The starting design is a 122-residue nanobody set against a DUF2442 domain-containing protein from Betaproteobacteria, possibly one domain of a longer chain. Calculation supplies every structure here, and every verdict on whether an edit helps, harms or leaves binding unchanged; nothing is measured. Residues are numbered sequentially along each chain, not by an antibody scheme.

Target sequence: MHGIPISHQVRILERSVYGFWVDLGNERLYAAYADFPWFADATIEQISDVRRPSADHLYWPALDVDLAVASLRDPAAFPLIAR

Starting nanobody: QVQLVESGGGSVQPGESLRLSCQASGRISKIYTMAWYRQAPGKQRELVARILGNLPPVYGDSAWGRFTISRDNTRNTVYLQMTSLNVEDTAVYYCNGFIGLSGSSGQGDQYWGRGTQVTVSS

The two are predicted to dock like this:
């Protein structure tokens, strides 16, 4: 941690062919490509370059993707792709 | 604005084949997913096939082994090759996509076509 509060901490953990894990310090959330399609063709470098400008939001500048942390916790409540 | 337009529907006999096409047009910066859904009378809409990025396609149970989804990125077009059709395949087939617009910040949205009728009867 670079001396920032846990509410602004974020890093990307292991990546698979189906998605990747987001580590927020106090919780770990899985981002499936089926739920967050922007990432399916992204490089590991693009996915790993993530910012947390507030406790509730994540931003990927290389992809220009802004996500609420709540949507990672419960993707079914915020569906982007028809089921 | 994005428009999805399906074509290729029609009436065929059991055992025959059809190929559906769906072309996306408009102010498109990136197509993230393209998919086919269908809805038969009295039934809920169901997934037939989906392409997400470069991942292997996903097929619904009723389509597995008989239908093939493919795409032509140069034409922003997705296809559904249907073989061994039976009467239970009679439905309106809808194109669906998650698509980012030109001139917008990098998010995307879901779009639906108007559908194309496929009728299988003897």
């Amino acid at each position: 941690m670079h001396g920032i509060p846990i509410s602004h901490q974020v890093r990307i953990l292991e990546r698979s062919v189906y998605g990747f894990w987001v580590d927020l310090g106090n919780e770990r959330l899985y981002a499936a490509y089926a739920d967050f399609p922007w990432f399916a063709d992204a490089t590991i470098e693009q996915i790993s370059d993530v910012r947390r400008p507030s406790a509730d939001h994540l931003y990927w500048p290389a992809l220009d993707v802004d996500l609420a942390v709540a949507s990672l916790r419960d993707p079914a409540a915020f569906p982007l792709i028809a089921r | 604005q994005v428009q999805l337009v399906e074509s290729g529907g029609g009436s065929v006999q059991p055992g025959e084949s059809l190929r559906l096409s769906c072309q996306a047009s408009g102010r498109i910066s990136k197509i993230y997913t393209m998919a086919w859904y269908r809805q038969a009378p009295g039934k809920q809409r169901e997934l037939v096939a989906r392409i997400l990025g470069n991942l292997p396609p996903v097929y619904g149970d009723s389509a597995w082994g008989r239908f093939t989804i493919s795409r032509d990125n140069t034409r922003n077009t997705v296809y559904l090759q249907m073989t061994s059709l039976n009467v239970e395949d009679t439905a309106v087939y809808y194109c669906n996509g998650f698509i980012g617009l030109s001139g917008s910040s990098g998010q995307g949205d879901q779009y639906w076509g108007r559908g194309t009728q496929v009728t299988v009867s003897s």

The nanobody sits across a short helical turn of the target and its C-terminal tail. Y32 in CDR1 and F98 in CDR3 rest on target P37 and W38, with F98 also reaching L80. In CDR2, L52 covers target Y33, A34, P37 and A40, L55 leans on Y33, and the backbone of N54 hydrogen-bonds to target D41. Q107 in CDR3 lies against target W38 and bonds to the backbone of D66. In the tail, the backbone of target A82 makes hydrogen bonds with the nanobody's Y37, R50 and Q110, while framework W112 packs against that same alanine. Each candidate is made from and compared with the parent, meaning the best design so far.

The first candidate, Y32F+F98G, is predicted to bind far more weakly. In the parent, both rings lie on target P37 and W38; the candidate has no reliable placement, so its contacts cannot be read. Phenylalanine keeps the ring at 32 and drops only the hydroxyl, whereas glycine removes the whole side chain at 98. The latter looks the more damaging, though the two are not tested apart.

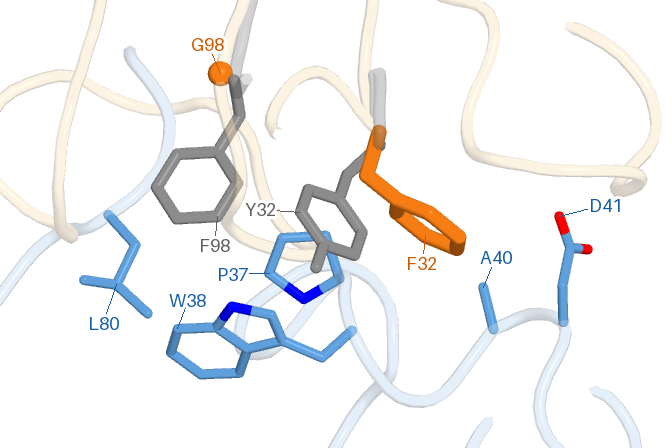
Y32F+F98G laid onto the parent's pose near target P37, W38 and L80, with old side chains gray, new ones orange and target residues blue. Dashes in these pictures mark polar contacts in a single prediction; a bond that most other predictions lack is treated as absent in the text.

L52D+L55M is strongly disfavored by the calculation. The two CDR2 leucines share target Y33, and L52 also covers A34, P37 and A40. No dependable complex emerges after the edits. Methionine remains nonpolar, but aspartate would press a charge against a surface with little to compensate it, a plausible source of trouble.

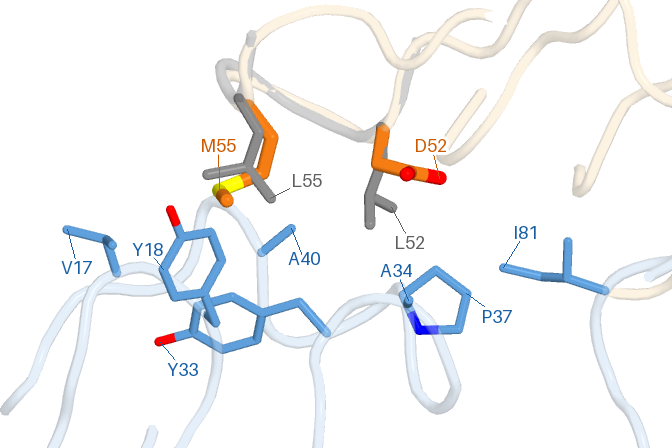
L52D+L55M superimposed on the parent's pose, beside target Y33, A34, P37 and A40.

With L52Y+G108S, the modelled interaction gets much weaker. The binding geometry becomes uncertain. Tyrosine may be too large for the space L52 fills among target Y33, A34, P37 and A40. Nanobody G108 only grazes target W38, but serine there could restrict the shape of CDR3, so either edit may be responsible.

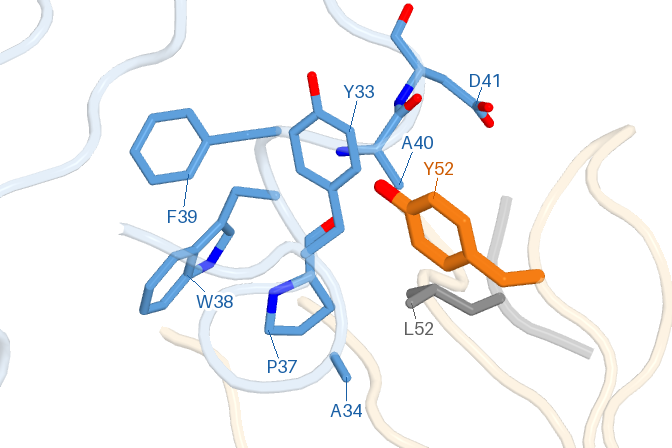
L52Y laid onto the parent's pose, with target Y33, A34, P37 and A40.

Y32G+S105K is predicted to diminish binding sharply. Glycine removes the ring that rests on target P37 and W38, and the model cannot settle on a pose. Since S105 in CDR3 has no lasting contact with the target, the missing tyrosine is the likelier cause. Aromatic rings generally pack well against proline and tryptophan.

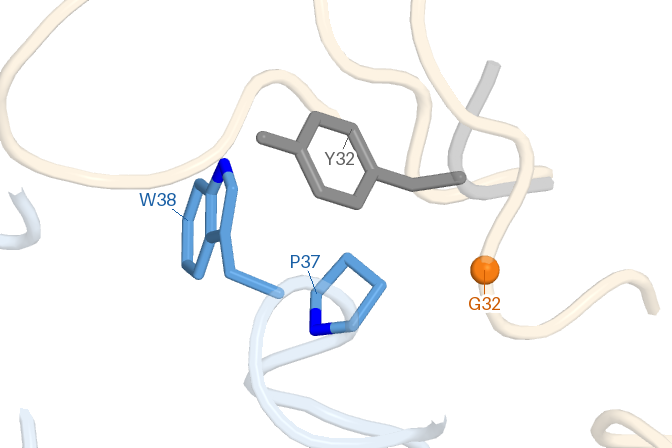
Y32G beside target P37 and W38.

G100R+Q110E is predicted to bind far more tightly. Both edits are in CDR3. G100 has no steady partner, whereas R100 reaches the backbone of target L63 and D64 and hydrogen-bonds there, a natural role for a long side chain tipped with donors. E110 preserves the glutamine's packing on target I81 and A82 and its bond to the A82 backbone. Elsewhere, F98 picks up target I81 and L52 lets go of A34. The new arginine anchor is the most visible explanation, although the gain belongs to the pair. This candidate becomes the parent.

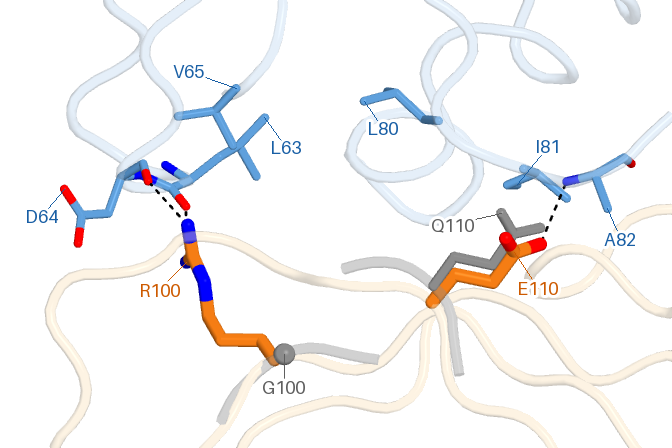
G100R+Q110E with target L63, D64, I81 and A82.

N54K+Q107N is predicted to weaken binding. In the current parent, N54 packs on target D41 and bonds to it through both backbone and side chain. K54 keeps the packing and the backbone bond, but loses the side-chain bond and forms no salt bridge in its place. N107 retains the hydrogen bonds to target W38 and D66 and the packing on W38 and V65, yet the shorter side chain no longer packs on D66. These small losses probably add up, and the parent stays.

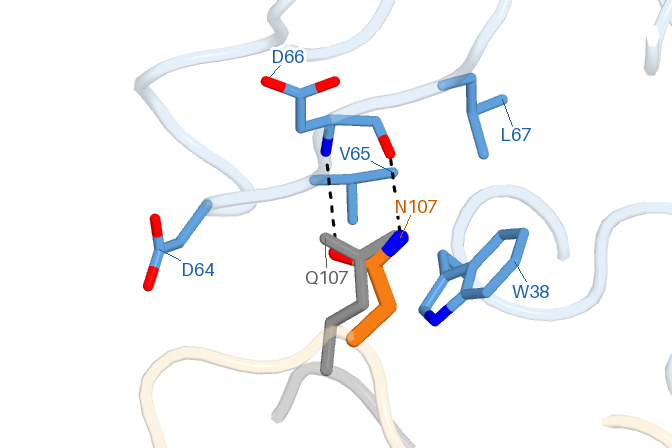
Q107N among target W38, V65 and D66.

For Y32G+G53S+N54D+L55V, the modelled interaction gets far weaker. No trustworthy pose is found, and there are several suspects. The ring on target P37 and W38 is gone again, D54 would put a negative charge beside target D41, and valine has less reach toward target Y33 than leucine. Serine also replaces a CDR2 glycine that just skims target A40 and D41.

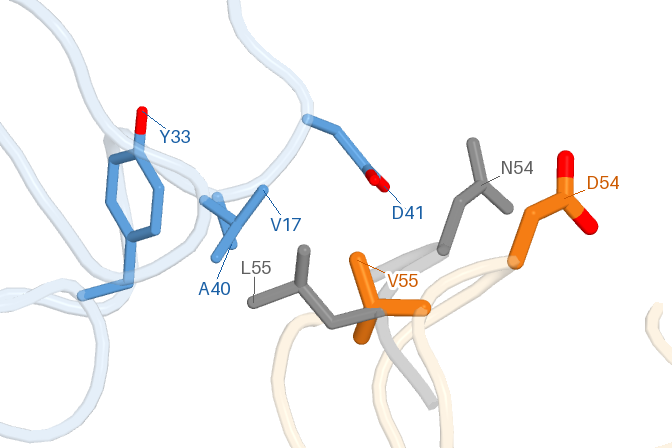
N54D and L55V overlaid on the parent's pose, near target Y33, A40 and D41.

R50I+E110W is heavily disfavored by the calculation. In the parent, R50 in CDR2 and E110 both hydrogen-bond to the backbone of target A82, and E110 also packs on I81 and A82. The candidate cannot be docked with confidence. Isoleucine has no polar group to offer, and tryptophan may crowd the tail, so together they probably loosen the hold on it.

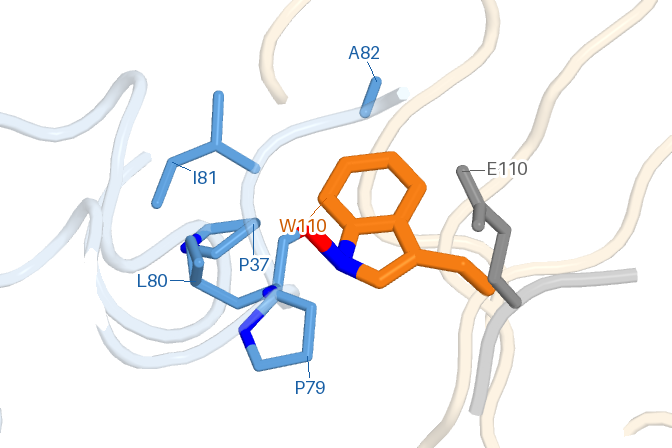
E110W next to target L80, I81 and A82.

L55R+R100W is predicted to bind much more weakly. The edits put a charge where leucine meets target Y33 and exchange the arginine bonded to the L63 and D64 backbone for a bulky ring. Two separate parts of the interface change at once, and with the resulting pose unresolved, the loss cannot be divided between them.

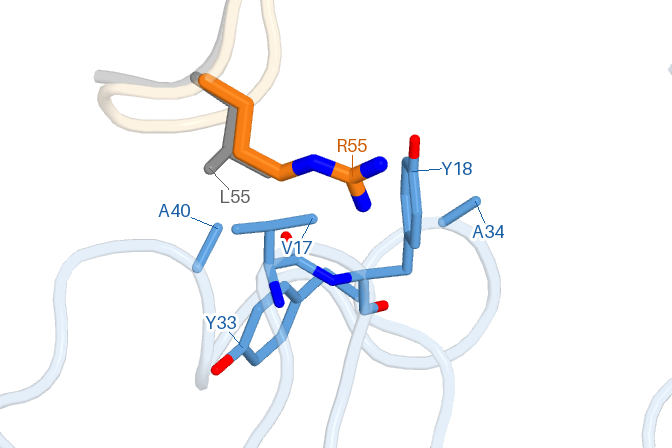
L55R laid onto the parent's pose, facing target V17, Y33 and A40.

Y32L+G53T+N54Y+R100D is predicted to weaken binding severely. Its position on the target is uncertain too. Leucine replaces the ring on target P37 and W38, and threonine and tyrosine add bulk where CDR2 meets D41. Aspartate at 100 would be short of the arginine's reach and could repel target D64. Any of these might contribute.

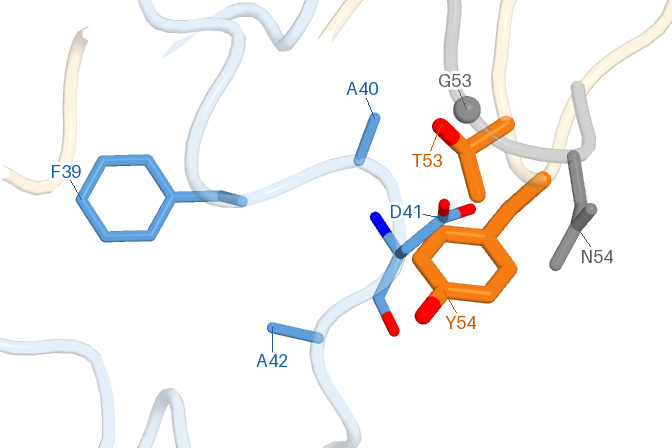
G53T and N54Y superimposed on the parent's pose, by target A40 and D41.

L55D+N96F is predicted to diminish binding greatly. Aspartate replaces the leucine on target Y33, while a large ring replaces a CDR3 asparagine that only brushes target I81. The calculation offers no convincing arrangement. A charge on a nonpolar contact and crowding near the tail are both reasonable explanations, but neither is established.

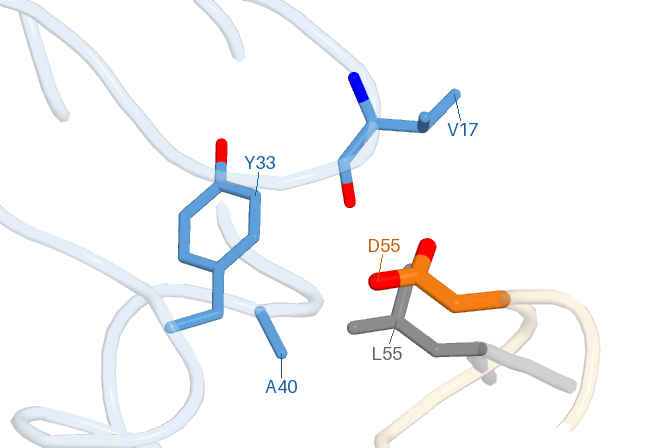
L55D near target V17, Y33 and A40.

T33M+N54K+N96V+Q107N is favored by the calculation. T33 in CDR1 and N96 hardly reach target I81, whereas M33 and V96 both pack on it, giving the isoleucine nonpolar neighbors. K54 and N107 give up the same contacts as before. That pair was disfavored on this same parent, so the improvement points to T33M and N96V together.

The hold on the tail also shifts. Nanobody W112 now meets target I81 and E110 bonds to the backbone of R83, while Y37 and R50 release A82, showing that their bonds are dispensable in this setting. In CDR2, L52 regains target A34. All four edits pass into the new parent, in which R100 bonds to the backbone of target D64 and forms a salt bridge with its side chain.

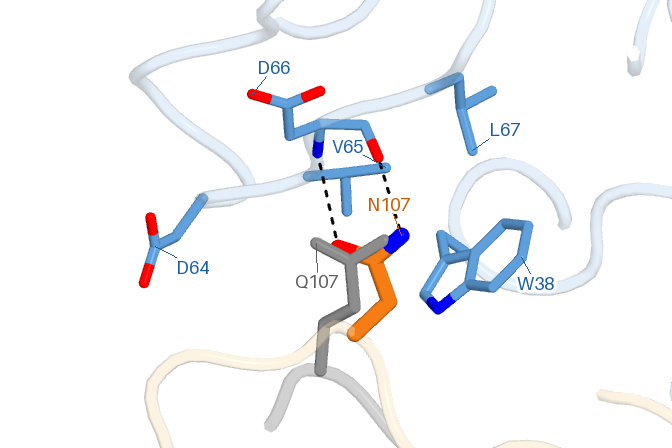
Q107N with target W38, V65 and D66.

With R100S+N107E, the modelled interaction gets much weaker. Serine cannot reproduce the arginine's salt bridge to target D64. Glutamate replaces an asparagine that packs on target W38 and V65 and bonds to the D66 backbone, bringing negative charge toward a strand that is already acidic. No well-defined pose results, so an electrostatic explanation remains an inference.

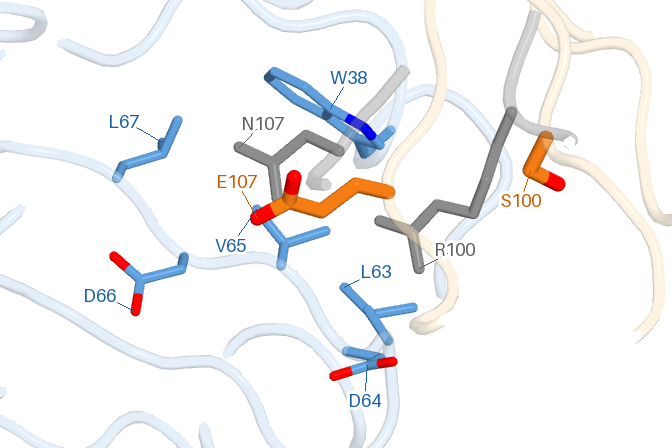
R100S+N107E beside target W38, D64, V65 and D66.

R100Y+E110Q is predicted to bind far more weakly. Here the new contacts can be read. Y100 finds no steady partner, forfeiting the hydrogen bond and salt bridge to target D64. Q110 holds target A82 but lacks the glutamate's packing on I81 and R83 and its bond to the R83 backbone. Nanobody N107 also slips off target V65, and W112 off R83, while L52 gains A40. Both the strand and the tail appear less firmly held.

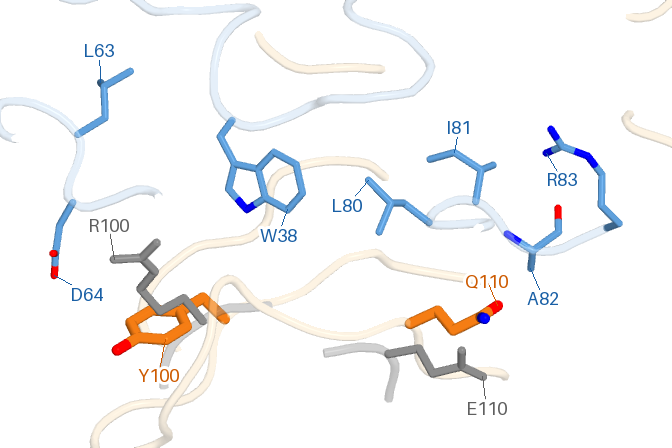
R100Y+E110Q with target D64, I81, A82 and R83.

R100L+E110M is strongly disfavored by the calculation. L100 likewise fails to engage the target. M110 packs on target L80 and I81, but the hydrogen bonds to A82 and R83 disappear. Nanobody W112 loses I81 and R83, and L52 trades target A34 for A40. Nonpolar side chains seem a poor substitute at two positions whose partners include backbone groups and charges.

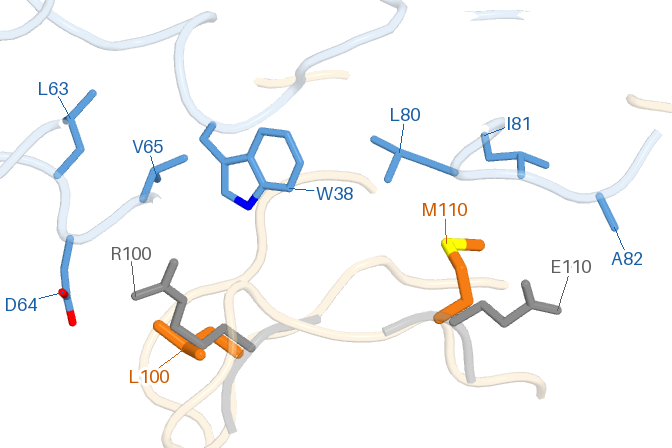
R100L+E110M among target D64, L80, I81 and A82.

L52I+V58D is predicted to boost binding. I52 keeps the leucine's packing on target A34 and P37 but no longer touches Y33. Position 58, also in CDR2, has no steady target contact as either valine or aspartate. The contacts do not explain the gain, though they show that this site accepts another aliphatic residue of leucine's size. Both edits are carried forward as the parent.

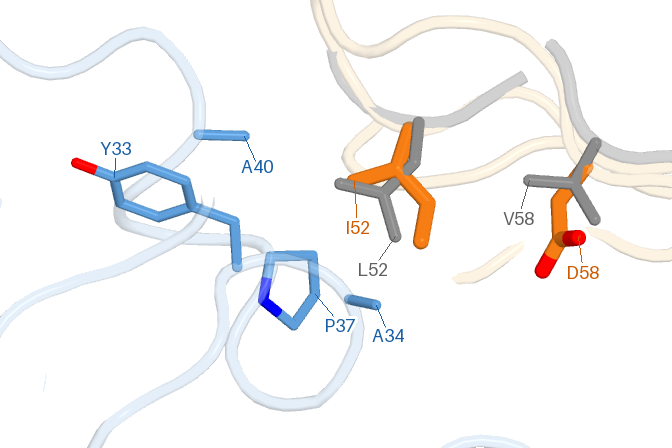
L52I+V58D with target Y33, A34, P37 and A40.

K54G+R100S is predicted to weaken binding. G54 keeps the backbone hydrogen bond to target D41 and loses the lysine's packing on it. S100 makes no persistent contact, so the hydrogen bond, packing and salt bridge at target D64 all go. Every candidate that replaces R100 has fared worse, which suggests the arginine matters, although each also carries another edit.

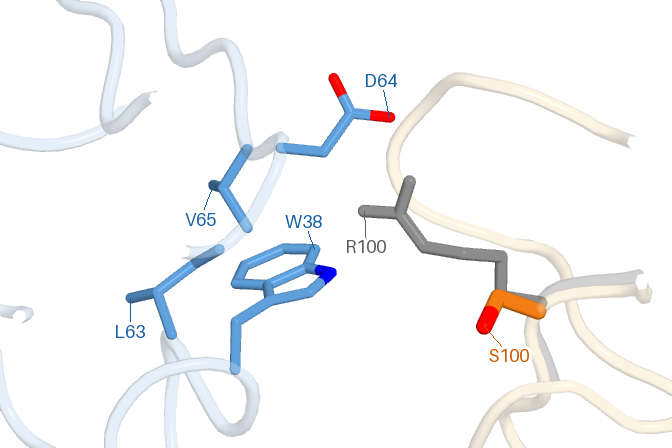
R100S near target L63, D64 and V65.

G53T+F98T is predicted to bind much more weakly. F98 packs on target W38 and L80, while the smaller T98 only skims them and I81. T53 packs on target D41, and its neighbor K54 exchanges the backbone bond to D41 for a salt bridge. The backbone of nanobody G106 gains a bond to target D64. These new contacts apparently fail to offset the lost ring, the altered CDR2 backbone bonding, or both.

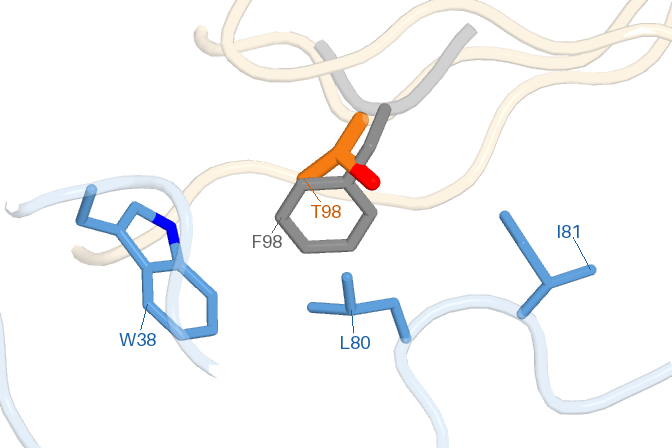
F98T facing target W38, L80 and I81.

The best design overall is the one produced by L52I+V58D. Relative to the start it carries T33M+L52I+N54K+V58D+N96V+G100R+Q107N+Q110E, and it is predicted to bind far more tightly, with a confidently modelled interface.

Final nanobody: QVQLVESGGGSVQPGESLRLSCQASGRISKIYMMAWYRQAPGKQRELVARIIGKLPPDYGDSAWGRFTISRDNTRNTVYLQMTSLNVEDTAVYYCVGFIRLSGSSGNGDEYWGRGTQVTVSS

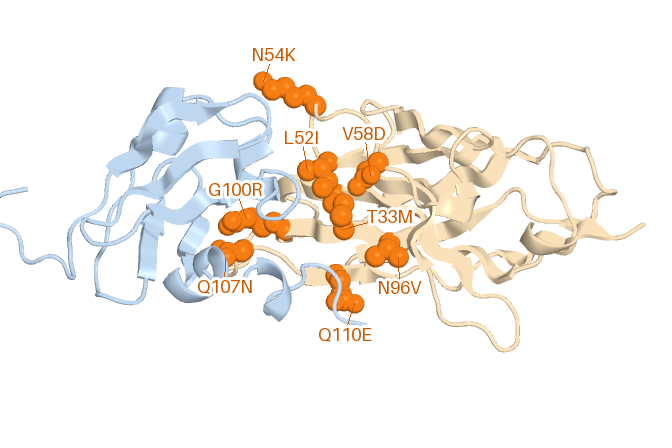
The whole final complex, with the target pale blue, the nanobody pale orange and side chains that differ from the start as orange spheres.

The predictions favor a binder with a nonpolar center and polar anchors on either side. At the center, they favor aromatic Y32 on target P37 and W38 and F98 on W38 and L80, with isoleucine or leucine at 52 over target A34 and P37, and leucine at 55 on Y33 and A40. Target I81 is well served by M33 and V96, supported by framework W112. For the anchors, they favor arginine at 100 against target D64 and glutamate at 110, which in the final model bonds to the A82 and R83 backbone and forms a salt bridge with R83. Position 107 holds target W38, V65 and D66 with a neutral amide, and 54 bonds to target D41 through its backbone, with glycine beside it at 53. K54 and N107 are inherited in the best design, but are not shown to be improvements themselves.

The disfavored candidates argue against shrinking the rings at 32 and 98, placing charge at 52 or 55, adding bulk at 53, putting large aromatics at 52, 96 or 110, bringing acidic side chains toward target D41, D64 or D66, and giving up R100. Because every edit is tested in combination, these preferences are firmest where several candidates agree.